Biochemist: A valine in a lysine-rich loop marks this site on the target, a Methanomethylovorans RNA-binding protein involved in rRNA processing.

The target sequence is: MRDMKRLGTVLHAFGNGTLIIQGDDKAPKGEKPHVNSSVMDKTVKRIGKVTNYFGPVANPYYTVKLDRKVNTLEARHYLNERLYVQ

The starting antibody Fv is: VH: QVQLQQSGPRLVRPSQTLSLTCAISGDSVSTNIKVDSWIRQSPSRGLEWLGRTVIIDEPTNDYAVSVKSRITVNPDTSRNQFTLQLNSVTPEDTALYYCARVQGITSMGIGPFDYWGQGTLVTVSS VL: QSALTQPASVSGSPGQSITISCTGTSSDIGGYDYISWYQQHPDKAPKVLLYEVSKRPSGVSSRFSGSKSGNTASLTISGLQAEDQADYHCSSYADDNRFVFGGGTKLTVL

In silico complex, binder last:
Amino acid sequence: MRDMKRLGTVLHAFGNGTLIIQGDDKAPKGEKPHVNSSVMDKTVKRIGKVTNYFGPVANPYYTVKLDRKVNTLEARHYLNERLYVQ
Amino acid sequence: QVQLQQSGPRLVRPSQTLSLTCAISGDSVSTNIKVDSWIRQSPSRGLEWLGRTVIIDEPTNDYAVSVKSRITVNPDTSRNQFTLQLNSVTPEDTALYYCARVQGITSMGIGPFDYWGQGTLVTVSS
Amino acid sequence: QSALTQPASVSGSPGQSITISCTGTSSDIGGYDYISWYQQHPDKAPKVLLYEVSKRPSGVSSRFSGSKSGNTASLTISGLQAEDQADYHCSSYADDNRFVFGGGTKLTVL
């Protein structure tokens, strides 16, 4: 039913379950994901939500808060991984 | 309705490559997302997930550790198909092989396997 | 050896309830609620009965229910009927993007 759009690539991962995502040129321009947008990994697994964005207008950085159920995999699993939003 | 139709040889000699194809028709949900797996079943090991291909914008694959050195799953989106190749087979690879699709009841990467092919019994013997 | 342990067989009489267990390690089953159950009649492909521990797809009878406690998931079938005679498989989405299955349980309705 629903397509997914590229958000960017994980640049940093913190122990509190926060990821910093670097947007890229293939992500949609002009329309930023809403706060609380669901974030999926490359296997279409829901892993968290967008909590904020900042930085350059064209290619912003995003913050993502991982769901508590992802804690056993630790945030570092996602370093350099591409993430998506619905 | 969604149907998964399997094809491929049913007898394979040891050390050869097992190749199967799964063709998907009747798609009831339009999406760019495809999550397709191969699963086999034998009396000694029951159901065993072998691997999958996941397509969002680019294909990615995940394989079971037990076969990952020998397996390839290839999508063919233009024909709405995907294939299994399992190299260097032994008699322990004799099993009933299924293809399966996750159709998105939940996060598609976690299952369940909503649609299954009819099964192909593959015998590996001299 | 299957990653998840199920009893090889269970039996019950029509109208009774039975429970099938599915036990694994915390990495295979215990940390997540990504557990599914499949029913398989002879010479047929498996069919999903439950997903996410206890959720039923449309068309699946409410006689089928599921639960999880620690590293053990359970499928309960109430009001047994002859057509429930089948094999039952549990599965889990485990760590490292893997699916694991139980060894299967043959249910005989007496």

Structural biologist: Every structure and binding outcome here is a prediction from a modelled interface, not a measurement. Numbering is sequential along each chain, and residues without a heavy-chain or light-chain label are the target's.

Biochemist: Is binding worse or better with aspartate in place of heavy-chain Glu58 and phenylalanine in place of heavy-chain Gly109?

Structural biologist: Predicted worse, so the start remains the incumbent, our best so far. The glutamate pairs with Arg82, and the glycine hydrogen-bonds backbone to backbone with Thr43 and Val44. A ring may crowd that close approach, but this candidate cannot be placed reliably.

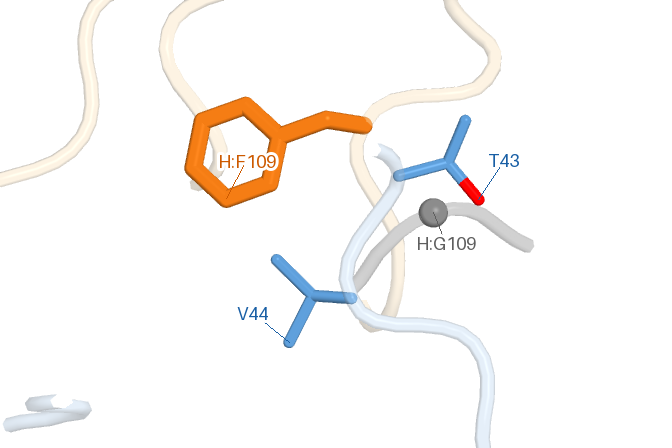
Phenylalanine in place of heavy-chain Gly109 near Thr43 and Val44, with the old residue gray, the new orange and the target's blue. Here and below, any dashes link polar atoms that lie close in one sampled model; the text follows the consensus of the predictions, so the two can differ.

Biochemist: Is a candidate with tyrosine in place of heavy-chain Thr60 and arginine in place of light-chain Gly31 stronger or weaker?

Structural biologist: Far stronger in the prediction, and it becomes the incumbent. Tyrosine keeps threonine's contact with Lys42 and reaches Thr43, while arginine brushes Lys69 where glycine has no steady partner. Broader coverage may explain the gain, though neither substitution can be credited alone.

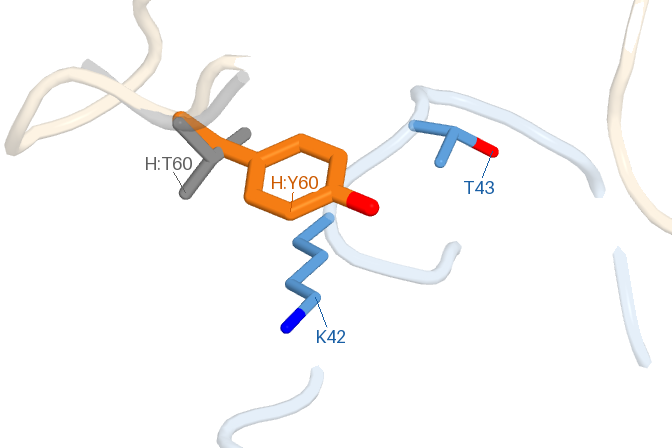
Tyrosine in place of heavy-chain Thr60, with Lys42 and Thr43.

Biochemist: Does valine in place of heavy-chain Ile33, with threonine in place of light-chain Asp95, tend to improve or spoil binding?

Structural biologist: It tends to improve modelled binding, and both carry forward. Isoleucine lies against Asp3 and Met4; valine nestles among Met1, Met4 and Val44, plausibly a better hydrophobic match. Threonine, like aspartate, only grazes Glu74 but may relieve charge repulsion, and light-chain Arg31 now pairs with that glutamate.

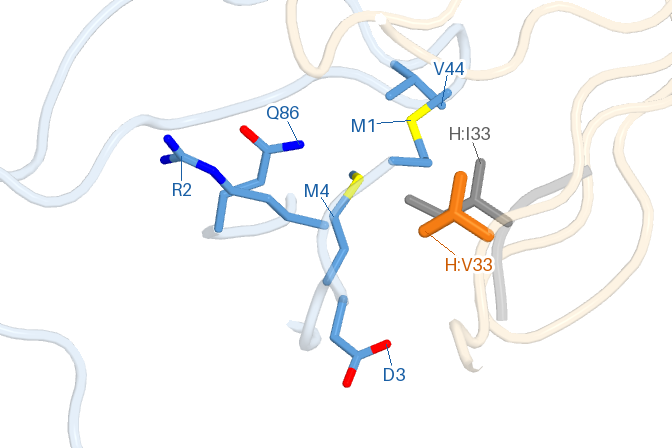
Valine in place of heavy-chain Ile33, with Met1, Asp3, Met4 and Val44.

Biochemist: Is binding going to be worse with histidine in place of heavy-chain Asn32 and glycine in place of heavy-chain Glu58?

Structural biologist: Yes, it is predicted worse. Histidine preserves asparagine's hydrogen bonds to Asp3 and Met4 and bonds further to Asp3, but glycine gives up the Arg82 salt bridge. That loss may contribute.

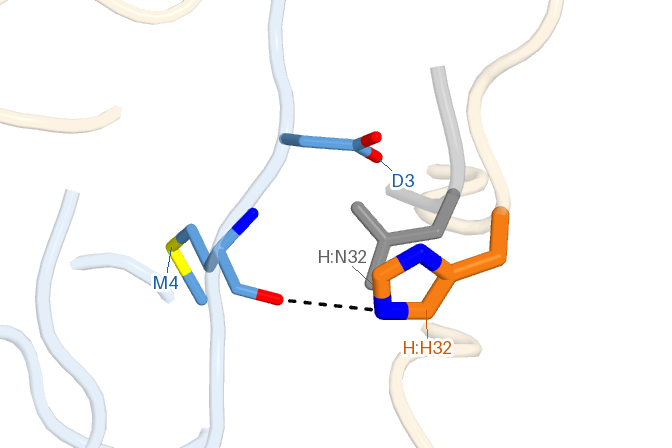
Histidine in place of heavy-chain Asn32, with Asp3 and Met4.

Biochemist: Are aspartate in place of heavy-chain Ser107 and glycine in place of heavy-chain Met108 likely to make the binder stickier?

Structural biologist: No, computed binding is about unchanged, and the incumbent stays. Serine's hydrogen bonds to Arg2 and Gln86 give way to glancing contacts. Glycine trades methionine's packing against Lys45 and Arg46 for a backbone bond to Arg46, which may compensate.

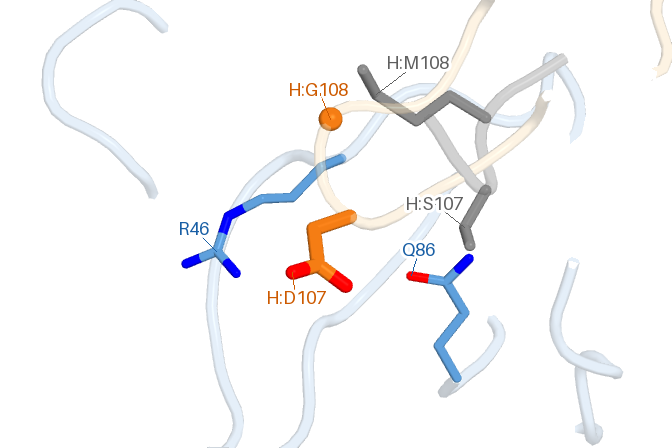
Aspartate and glycine in place of heavy-chain Ser107 and Met108 near Arg46 and Gln86, with the old binder overlaid on the new pose.

Biochemist: Is binding worse or better with glutamine in place of both heavy-chain Met108 and light-chain Arg31?

Structural biologist: Worse, as modelled. Methionine's packing again yields to a backbone bond with Arg46. The light-chain glutamine still bonds to Lys69, but loses Asn71 and reduces the Glu74 salt bridge to a hydrogen bond. Since the previous candidate tolerates losing methionine, I suspect the missing charge.

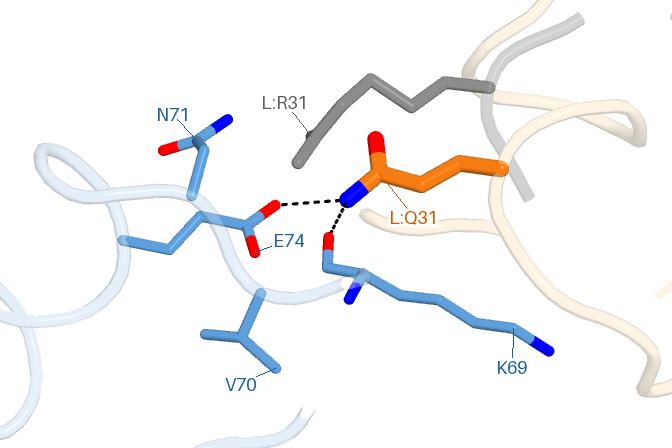
Glutamine in place of light-chain Arg31, with Lys69, Asn71 and Glu74.

Biochemist: With aspartate in place of heavy-chain Glu58 and alanine in place of heavy-chain Gly109, is the candidate stronger or weaker?

Structural biologist: Neither; it is predicted on par with the incumbent, which stays. Aspartate keeps the Arg82 salt bridge and adds Arg6. Alanine keeps the backbone bond to Val44 and rests against it. This suggests phenylalanine is the difficulty in the first candidate.

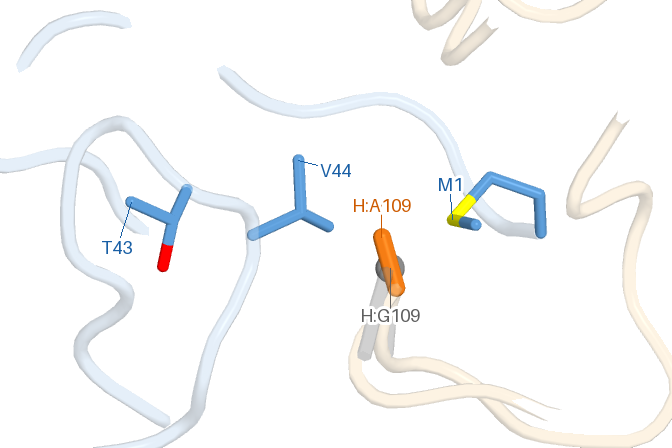
Alanine in place of heavy-chain Gly109, with Met1, Thr43 and Val44.

Biochemist: Does tyrosine in place of heavy-chain Gly109, with lysine in place of light-chain Arg31, improve or spoil binding?

Structural biologist: It spoils predicted binding badly. Lysine retains arginine's links to Lys69 and Glu74. Tyrosine reaches Arg2, Met4 and Val44 but forfeits glycine's backbone bond to Val44, and heavy-chain Val33 loses Met1 and Val44. Bulk here probably disrupts the fit.

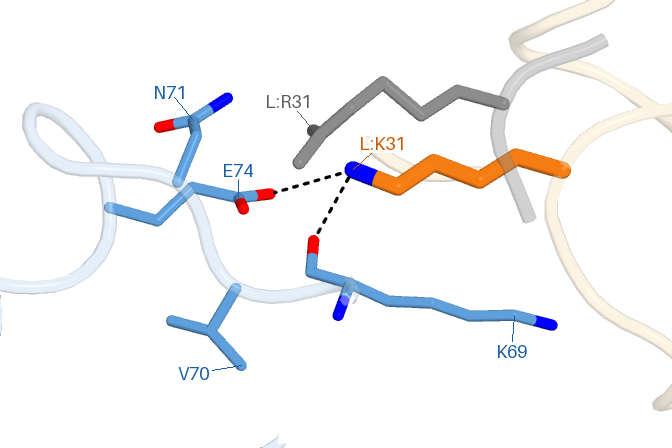
Lysine in place of light-chain Arg31, with Lys69, Asn71 and Glu74.

Biochemist: Will serine in place of heavy-chain Thr31 and lysine in place of heavy-chain Gly104 make binding worse?

Structural biologist: Yes, worse by computation. Serine keeps threonine's bond to Asp3, drops the one to Arg2 and meets Met1. Lysine, like glycine, only skims Met1. Heavy-chain Val33 and Ile56 both lose Val44, so the cost may be indirect.

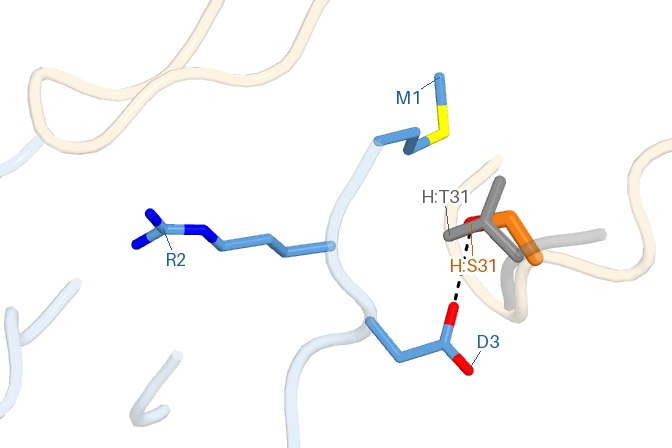
Serine in place of heavy-chain Thr31, with Met1, Arg2 and Asp3.

Biochemist: Is serine in place of heavy-chain Thr31 likely to make a stickier binder alongside valine in place of heavy-chain Ile110?

Structural biologist: Yes, it is expected to be stickier, and both join the incumbent. Serine exchanges threonine's bonds to Arg2 and Asp3 for packing and a hydrogen bond at Met1. Valine lies against Lys45 as isoleucine does, and heavy-chain Ile56 gains Lys42. The contacts do not settle which substitution helps.

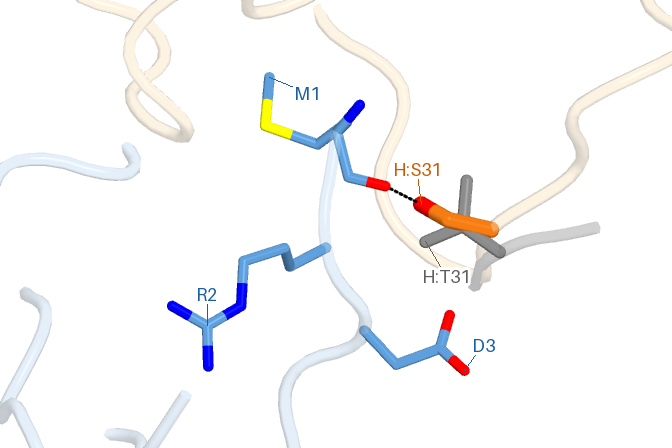
Serine in place of heavy-chain Thr31 in this candidate, with Met1, Arg2 and Asp3.

Biochemist: Is binding worse or better with glutamate in place of both heavy-chain Ile56 and light-chain Asn97?

Structural biologist: Predicted far worse, with no trustworthy bound arrangement. Isoleucine sits among Met4, Lys42, Val44 and Tyr84, while asparagine touches Thr43 and hydrogen-bonds to Lys45. Burying a charge in isoleucine's largely nonpolar niche is probably costly.

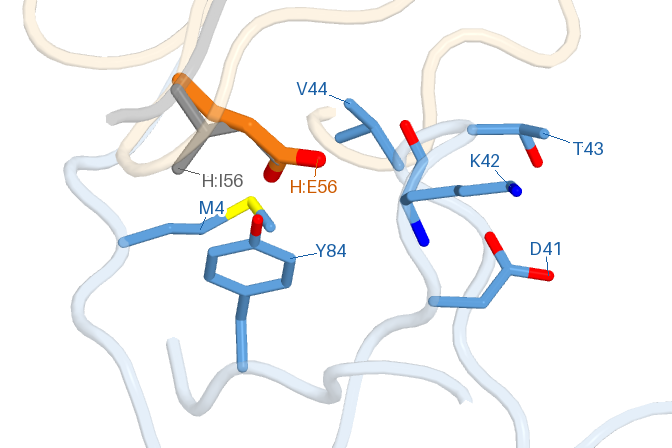
Glutamate in place of heavy-chain Ile56, overlaid on the earlier pose, with Met4, Lys42, Val44 and Tyr84.

Biochemist: Is the candidate with isoleucine in place of heavy-chain Asn32 and methionine in place of heavy-chain Gly104 stronger or weaker?

Structural biologist: Far weaker, as modelled. Isoleucine leans on Asp3 without asparagine's hydrogen bonds to Asp3 and Met4, and methionine loses glycine's faint touch on Met1. The target's N-terminal segment seems to need polar partners.

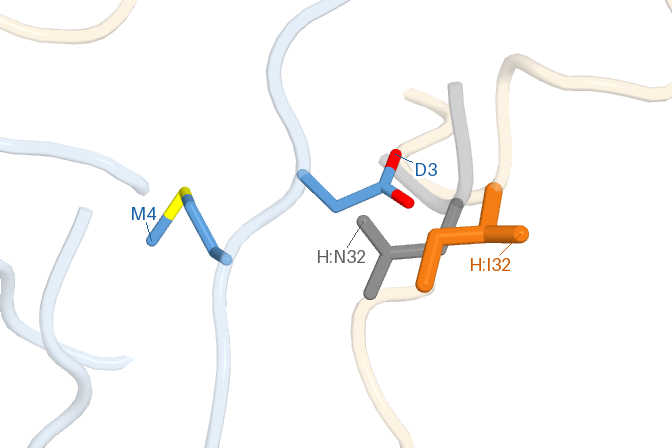
Isoleucine in place of heavy-chain Asn32, with Asp3 and Met4.

Biochemist: Do lysine in place of heavy-chain Ser31 and tyrosine in place of heavy-chain Asn32 tend to improve or spoil binding?

Structural biologist: They tend to spoil computed binding. Lysine loses serine's hold on Met1, and tyrosine merely brushes Met1 and Arg2 instead of bonding to Asp3 and Met4. These larger side chains may fit that segment poorly.

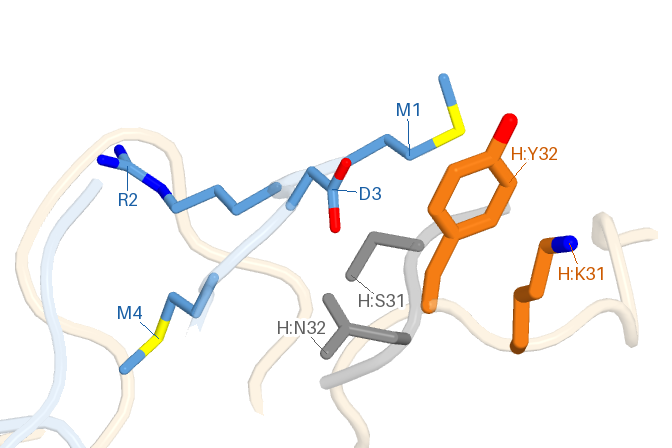
Lysine and tyrosine in place of heavy-chain Ser31 and Asn32, with target residues Met1 through Met4.

Biochemist: Is binding going to be worse with arginine in place of heavy-chain Asn32 and glutamate in place of light-chain Tyr34?

Structural biologist: Yes, predicted worse. Arginine gains a salt bridge to Asp3 but loses asparagine's bond to the Met4 backbone. Glutamate finds no steady partner where tyrosine lies against Lys45 and Lys69. Complementary charge apparently cannot replace those fitted contacts.

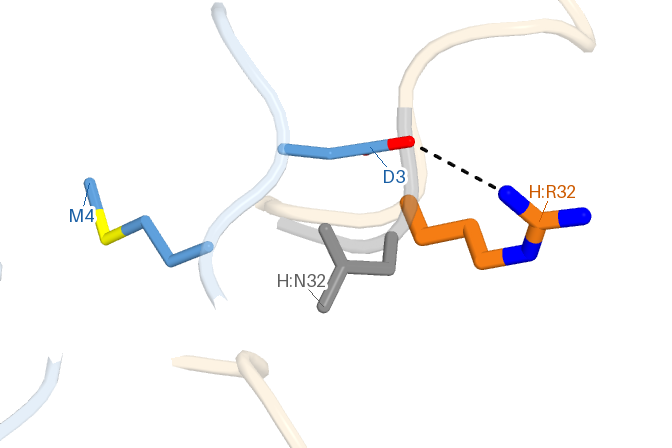
Arginine in place of heavy-chain Asn32, with Asp3 and Met4.

Biochemist: Are glycine in place of heavy-chain Val110 and histidine in place of light-chain Tyr32 likely to make it stickier?

Structural biologist: No, it is expected to be far less sticky. Glycine loses valine's contact with Lys45, and histidine keeps neither tyrosine's packing against Lys69 nor its hydrogen bond to Glu74. Uncovering the lysines' hydrocarbon stems may explain the drop.

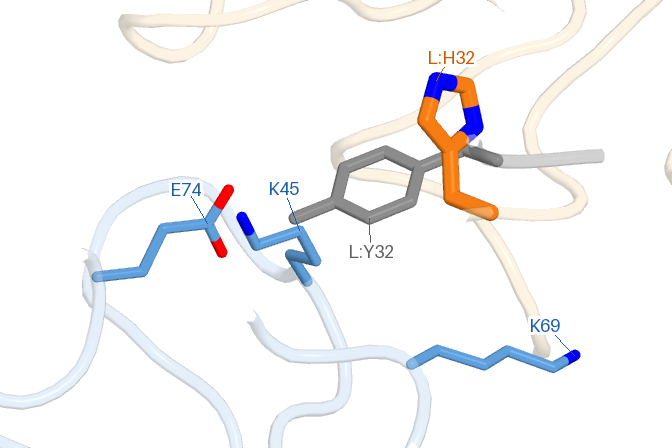
Histidine in place of light-chain Tyr32, with Lys45, Lys69 and Glu74.

Biochemist: Which candidate is best overall?

Structural biologist: The one with heavy-chain Ser31, Val33, Tyr60 and Val110, plus light-chain Arg31 and Thr95. It is predicted to bind far better than the start, with a confidently modelled interface.

Its sequence is: VH: QVQLQQSGPRLVRPSQTLSLTCAISGDSVSSNVKVDSWIRQSPSRGLEWLGRTVIIDEPYNDYAVSVKSRITVNPDTSRNQFTLQLNSVTPEDTALYYCARVQGITSMGVGPFDYWGQGTLVTVSS VL: QSALTQPASVSGSPGQSITISCTGTSSDIGRYDYISWYQQHPDKAPKVLLYEVSKRPSGVSSRFSGSKSGNTASLTISGLQAEDQADYHCSSYATDNRFVFGGGTKLTVL

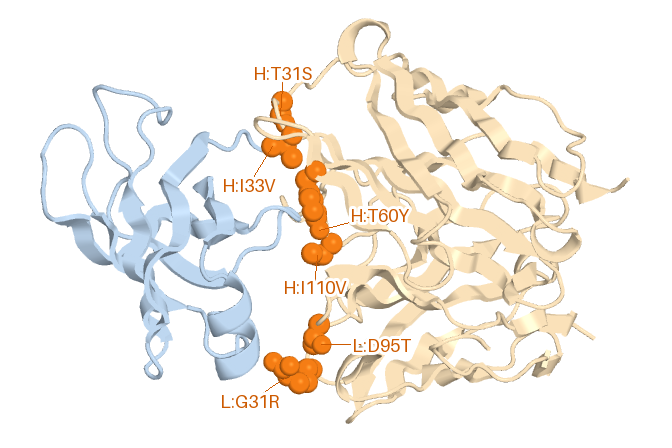
The final complex, with the target pale blue, the binder pale orange and side chains that differ from the start as orange spheres.

Biochemist: What does this target want from a binder?

Structural biologist: The predictions favor aliphatic side chains at heavy-chain 33 and 56 around Met4 and Val44, with glycine or alanine at heavy-chain 109 allowing backbone pairing to Val44. Heavy-chain Asn32 supplies hydrogen bonds to the N-terminal segment, acids at heavy-chain 57 and 58 meet Arg6 and Arg82, and a positive light-chain 31 meets Glu74. Lys42, Lys45 and Lys69 seem best served by packing, from heavy-chain Tyr60 and Val110 and light-chain Tyr32 and Tyr34.

Because the substitutions come in pairs, these preferences are inferences. With that caution, the predictions favor avoiding rings at heavy-chain 109, charge at heavy-chain 56, replacement of heavy-chain Asn32, and loss of the salt bridges or the side chains covering those lysines.